# Fitting a minibinder to a biotin ligase

A site that mixes exposed strand edges, nonpolar patches and charged side chains poses a threefold chemical problem: a binder has to satisfy backbone hydrogen bonds, cover greasy surface and accommodate charge all at once. Here the site belonged to biotin--[biotin carboxyl-carrier protein] ligase from Alphaproteobacteria, and the binder was an 80-residue miniprotein. All structures and binding outcomes below were predicted by a model, and none was measured.

Target sequence: MSNVTLPPGWRLVALDAIDSTNAELRRLSEAGGGGSPSVAGLEGLTVTAATQTAGRGRRGRAWASPRGNLSASILVEVGGARGSAGELSFVAGVALHEALTALAPGYDFRLKWPNDLLLRGRKLAGMLLETVFPAGAPAGQGAVIVGTGVNLAAVPDLEPLYPVTALAAHGATVTPGALLTVYAETFAAWLSRWRSEGFSPVRAAWLQAAHGVGGPVTARLADGNEISGTFEALDEAGALILRTPDGGTCRVLAGDVFFGSGGGTPGGGA

Starting binder: MVEKLKELLREKGPFDIFERHPLKPLGIKIGIIDLSAIEENGKIKLAAEIYDEETKEVKELKSQEELMEEVAKVIVRFLE

Folding the sequences together gives this model.
Amino acid sequence: MSNVTLPPGWRLVALDAIDSTNAELRRLSEAGGGGSPSVAGLEGLTVTAATQTAGRGRRGRAWASPRGNLSASILVEVGGARGSAGELSFVAGVALHEALTALAPGYDFRLKWPNDLLLRGRKLAGMLLETVFPAGAPAGQGAVIVGTGVNLAAVPDLEPLYPVTALAAHGATVTPGALLTVYAETFAAWLSRWRSEGFSPVRAAWLQAAHGVGGPVTARLADGNEISGTFEALDEAGALILRTPDGGTCRVLAGDVFFGSGGGTPGGGA
Amino acid sequence: MVEKLKELLREKGPFDIFERHPLKPLGIKIGIIDLSAIEENGKIKLAAEIYDEETKEVKELKSQEELMEEVAKVIVRFLE
């Protein structure tokens, strides 16, 4: 087994197979407080598995998790002075981008708002952030499970709804253990910076790696309404700024966006 | 709660967190909440979808005040 080194105080649970790493991490978080959910002291608890039998994506879709790909979940405390949970997907995205760039230099990894990572316009990685609401905790306090799936060795056997790729298809070999080691290190560093300096440095790093800035983008609500324009920037809190053809702006505060002219191919979450 | 959620989204930035959460008063045992929100001209349009893992059905929340209020309670508690 490849050795995985985590930041000081972080703990690893490495499994051969599990239903999902998010589900297992949630179970561990619920067991750690003597039968009541408790997240105190659990930050950096990390679950990884060689395969997932019920990997999860948005809207209940399956995330295929073949051997050789990374499947990992990290517990992060949020609320109060520890920063807004809404900014956390950007922290994780910047950290993953940095880790992949270090391990596979010369590849143009791009971040797709809000939680995807692309290689040559195809989904290489996705994130699924899930809340943990401890019983009896004050409002606004809790944790987020940051689930990350990265296609390293194989494009999954399932017929995907979105264009996907794997790093090996582009001629690079990165093992799940090597990626998790570097990703956990970059994630801990960006968490620390985010908490001490706020969102501004995260936003700047994210935008430098962003897919589609200056190009056409479409935002779609769940009710089917669409607004199209140009991806101009992120606002100070991370909402996507869309410049409409009439010169106005709108901000996408939650959901997903699609790149390309006038209602192009839908982008996905994790 | 819906208006409070809109205020928090404007102030605290994008919410890209999905939750497996029981909405038992609404007959949903386990649901994944997928929120969308767009602000244009100072007004926020908000919609949500719930995937019911038990029935394997997607439920849209565009005209059901009670259902959207329950979703907002879950998300507001986390954003506060």

Each variant was compared with the parent sequence, the best design up to that point. Residues belong to the binder unless marked as the target's.

## 1. A47S

A47, in the third strand, rested against target A222. With A47S, predicted binding went up, and the variant became the parent sequence.

Serine kept the same contact, while I17 gained packing with target V144 and E49 with target R59. A subtle shift in seating may have helped, but the local contacts offered no explanation.

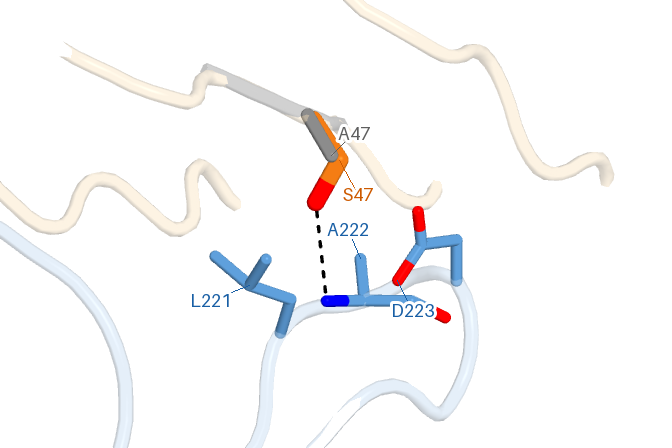
A47S near target L221, A222 and D223, with the old side chain gray, the new one orange and target residues blue. Each close-up shows one of several predicted models, with close polar atoms joined by dashes; the text goes by what most predictions agree on, which may be fewer bonds.

## 2. P14I, I17N and F78S

Loop residue P14 lay against target F90, W113, G238 and A239. I17 touched target A85, L129, E130, T131 and V144, and F78, in the second helix, met target A85, T131 and F133. Swapping in P14I, I17N and F78S gave a far weaker predicted binder, which was discarded.

The model could not place it reliably. Making two hydrophobic contacts polar plausibly undermined the interface, although no single mutation could be blamed.

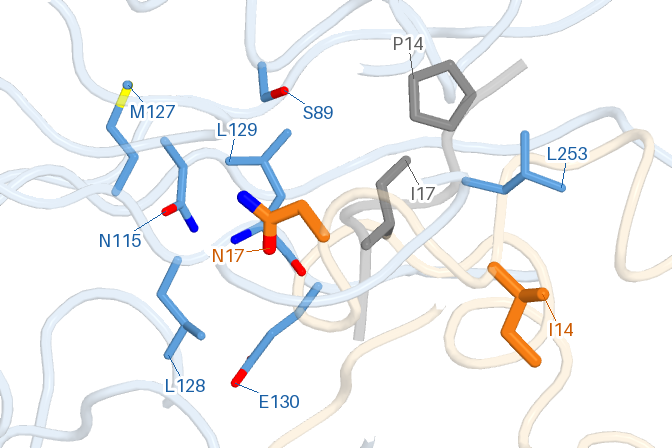
I17N and P14I overlaid on the parent's pose, near target S89, N115, L129 and L253.

## 3. A37M, E39D and K45I

In the second strand, A37 made backbone hydrogen bonds with target L253 and A254, and E39 with target R251. K45 only grazed target L221. After A37M, E39D and K45I, predicted affinity was much lower, and the parent sequence stayed.

No dependable complex emerged. Extra bulk at 37 or a shorter reach at 39 may have disturbed the strand pairing, but the effects were inseparable.

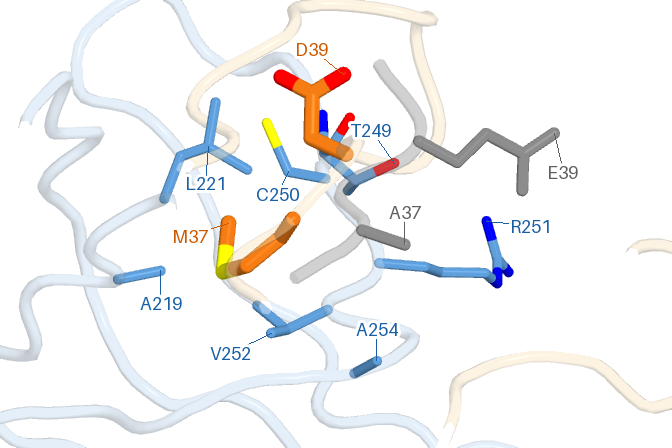
A37M and E39D superimposed on the parent's pose, beside target R251, V252 and A254.

## 4. F18E, E19F and T55N

F18, in the first strand, leaned on target R58 and L128 and paired its backbone with target L129 and T131. E19 hydrogen-bonded to target T131, and loop residue T55 had no lasting contact. When F18E, E19F and T55N were introduced, modelled binding improved, and all three were carried forward.

E18 preserved the pairing and hydrogen-bonded to the backbone of target R59, despite lying near the like-charged target E130. F19 covered target T131 and F133, and N55 brushed target R56. An acid beside arginines and a ring on nonpolar surface both made chemical sense, but the credit belonged to the set.

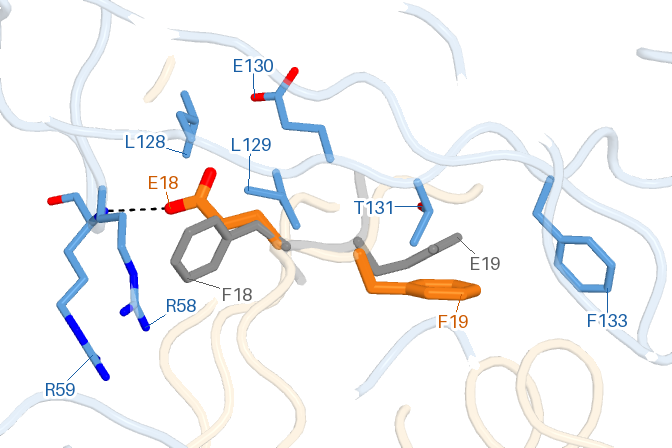
F18E and E19F with target R58, R59, L128, E130, T131 and F133.

## 5. E18K

E18 held the backbone of target R59 and sat close to target E130. Relative to the parent sequence, E18K made a much poorer predicted binder and was dropped.

Its position on the target became uncertain. Lysine might have paired with target E130, but repulsion from nearby arginines and loss of the hydrogen-bond acceptor probably mattered more.

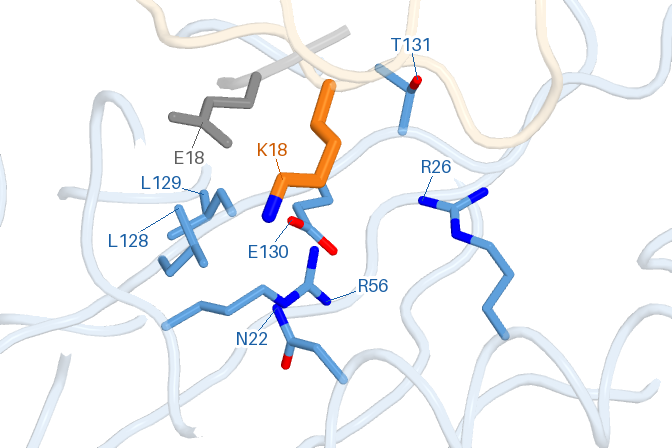
E18K laid onto the parent's pose, among target R26, R56 and E130.

## 6. L35W

L35, in the second strand, lightly touched target R59, A254 and G255. With L35W, computed binding went down, so leucine stayed.

Tryptophan packed against target A254 and P14 reached target L253, but Y51 lost its packing and hydrogen bond with target R59. The large ring may have displaced neighboring contacts.

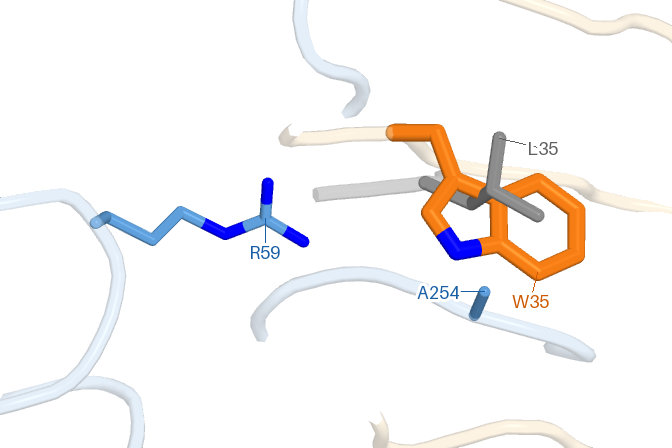
L35W beside target R59 and A254.

## 7. P14V and R77N

P14 contacted target F90, G238 and A239. R77, in the second helix, hydrogen-bonded to the backbone of target A137 and, through its own backbone, to target G140. Swapping in P14V and R77N left predicted binding about level, and neither was adopted.

V14 only skimmed target G86 and L253, while N77 kept just the backbone bond. Neither original side chain appeared essential.

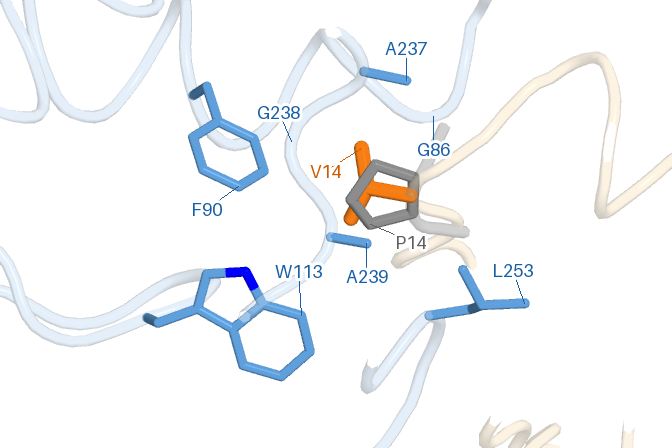
P14V near target G86, F90, W113 and L253.

## 8. S36R

S36, in the second strand, hydrogen-bonded to target R59 and the backbone of target A222, and touched target L221. After S36R, predicted affinity was far lower, and serine was retained.

The model found no convincing arrangement. A long cation replacing a small hydroxyl group likely brought both crowding and repulsion from target R59.

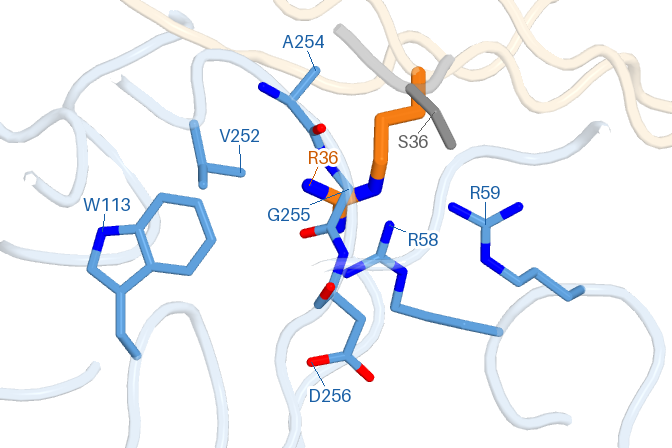
S36R overlaid on the parent's pose, near target R58, R59 and A254.

## 9. E40S and S63I

E40, in the second strand, packed against target C250, whereas loop residue S63 made no consistent contact. When E40S and S63I were introduced, predicted binding improved, giving a new parent sequence.

S40 just brushed target T249 and C250, and I63 stayed off the interface. F78 gained target G142, while F19 lost target F133 and Y51 its hydrogen bond to target R59. R20 moved away from target R56, perhaps easing repulsion, but these shifts did not clearly explain the gain.

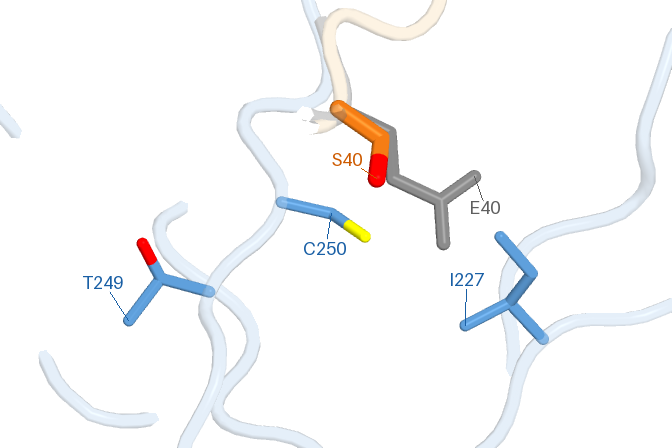
E40S beside target I227, T249 and C250.

## 10. D16Y

Loop residue D16 formed a salt bridge with target R58, hydrogen-bonded to target N115 and touched target S89 and P114. Relative to the parent sequence, D16Y made a poorer modelled binder and was set aside.

Tyrosine hydrogen-bonded to target S89 and added packing with target L129, but gave up the salt bridge and the bond to target N115. Matching charge apparently counted for more than covering extra surface.

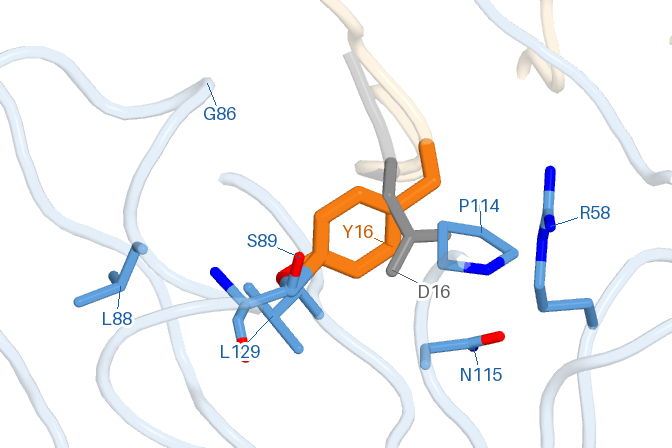
D16Y among target R58, S89, P114, N115 and L129.

## 11. L35E

L35 still made only glancing contact with target R59, A254 and G255. With L35E, predicted binding went down sharply, and the parent sequence stood.

No reliable pose was obtained. Together with the tryptophan result, this suggested a need for a medium-sized nonpolar residue, possibly to support the binder's own fold.

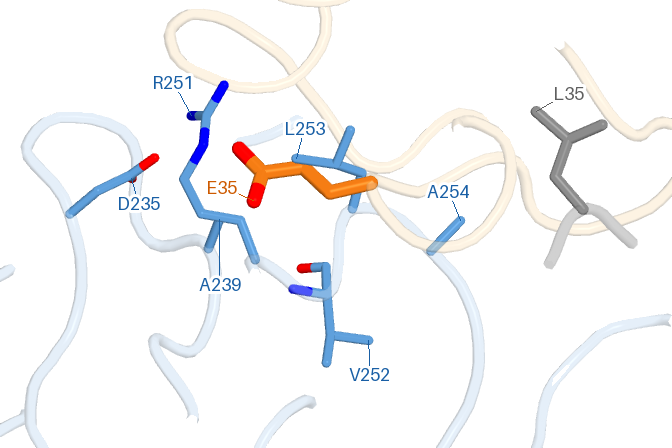
L35E superimposed on the parent's pose, near target D235, L253 and A254.

## 12. I63S and Q64M

Loop residues I63 and Q64 had no persistent contact with the target. Swapping in I63S and Q64M produced a far weaker predicted binder, which was not kept.

The complex could not be modelled with confidence, and the contacts did not say why. Serine had been tolerated at 63 earlier, so Q64M or the combination may have altered the fold.

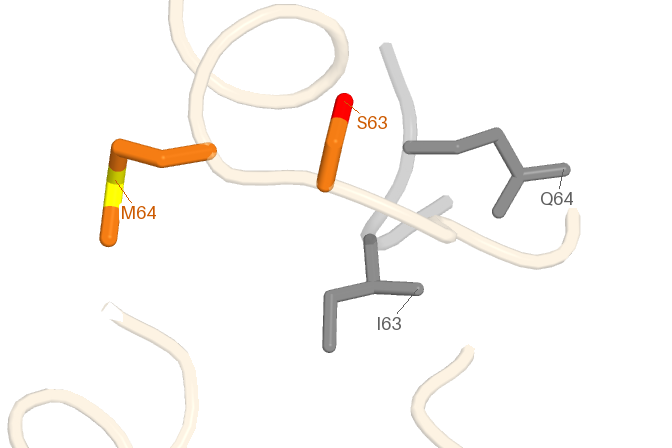
I63S and Q64M, with no target residue close enough to draw.

## 13. E18R and A37F

E18 touched target R58 and L128 and bonded to the backbone of target R59, while A37 paired with target L253 and A254. After E18R and A37F, computed affinity was lower, and both were left behind.

Both positions kept their backbone pairing. R18 formed a salt bridge with target E130 but approached target R56, and D34 lost its salt bridge to target R58. This echoed the lysine result, though bulk at 37 may also have contributed.

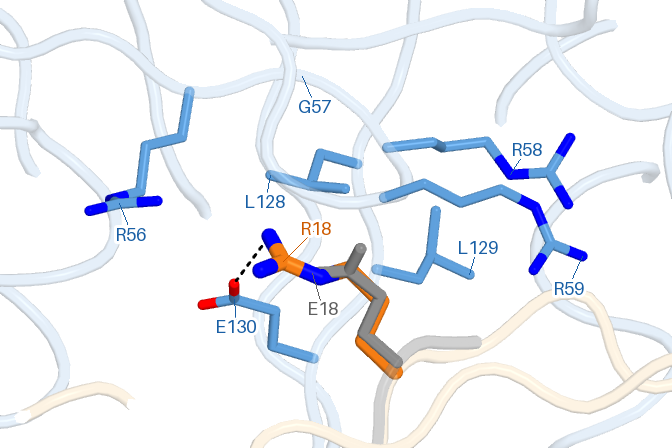
E18R among target R56, R58, R59 and E130.

## 14. R10H, A37R and L46K

R10, in the first helix, made a backbone hydrogen bond involving target R251. A37 paired with target L253 and A254, and L46, in the third strand, had no regular contact. When R10H, A37R and L46K were introduced, predicted binding declined steeply, so the parent sequence remained.

The binder had no well-defined placement. Arginine at 37 could have met repulsion from target R59, or lysine at 46 could have destabilized the fold; neither was tested alone.

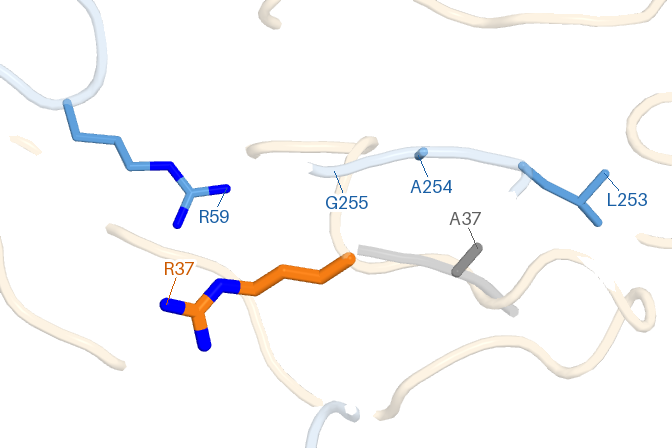
A37R laid onto the parent's pose, near target R59, L253, A254 and G255.

## The best design

Variant 9 was the best overall, carrying F18E, E19F, E40S, A47S, T55N and S63I. Its interface was modelled confidently, and its predicted binding was far better than the starting binder's.

Final binder: MVEKLKELLREKGPFDIEFRHPLKPLGIKIGIIDLSAIESNGKIKLSAEIYDEENKEVKELKIQEELMEEVAKVIVRFLE

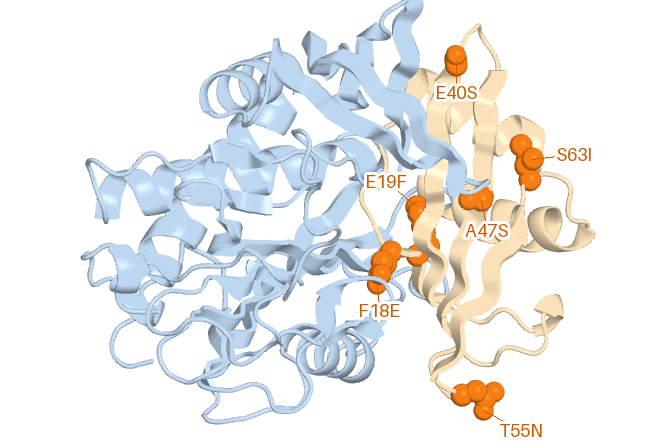
The final complex, with the target pale blue, the binder pale orange and side chains that differ from the start as orange spheres.

## What the target wanted from a binder

The predictions favored backbone pairing along two target strands: E18 with target L129 and T131, and F15, A37 and E39 with target R251, L253 and A254. Around these, they favored nonpolar packing by I17, F19 and F78 near target A85, L129, T131 and F133, and by L9 and I44 on target L253. Acids at 16, 18, 34 and 49 complemented target R58 and R59, while E39 paired with target R251.

The predictions also favored leucine at 35, serine at 36 and 47, and alanine at 37, although larger residues at 37 were only tried alongside other mutations. Positions 14 and 77 allowed some latitude. The changes to avoid were positive charge at 18 or 36, a large ring or an acid at 35, trading the acid at 16 for aromatic packing and, more tentatively, polar residues at 17 and 78.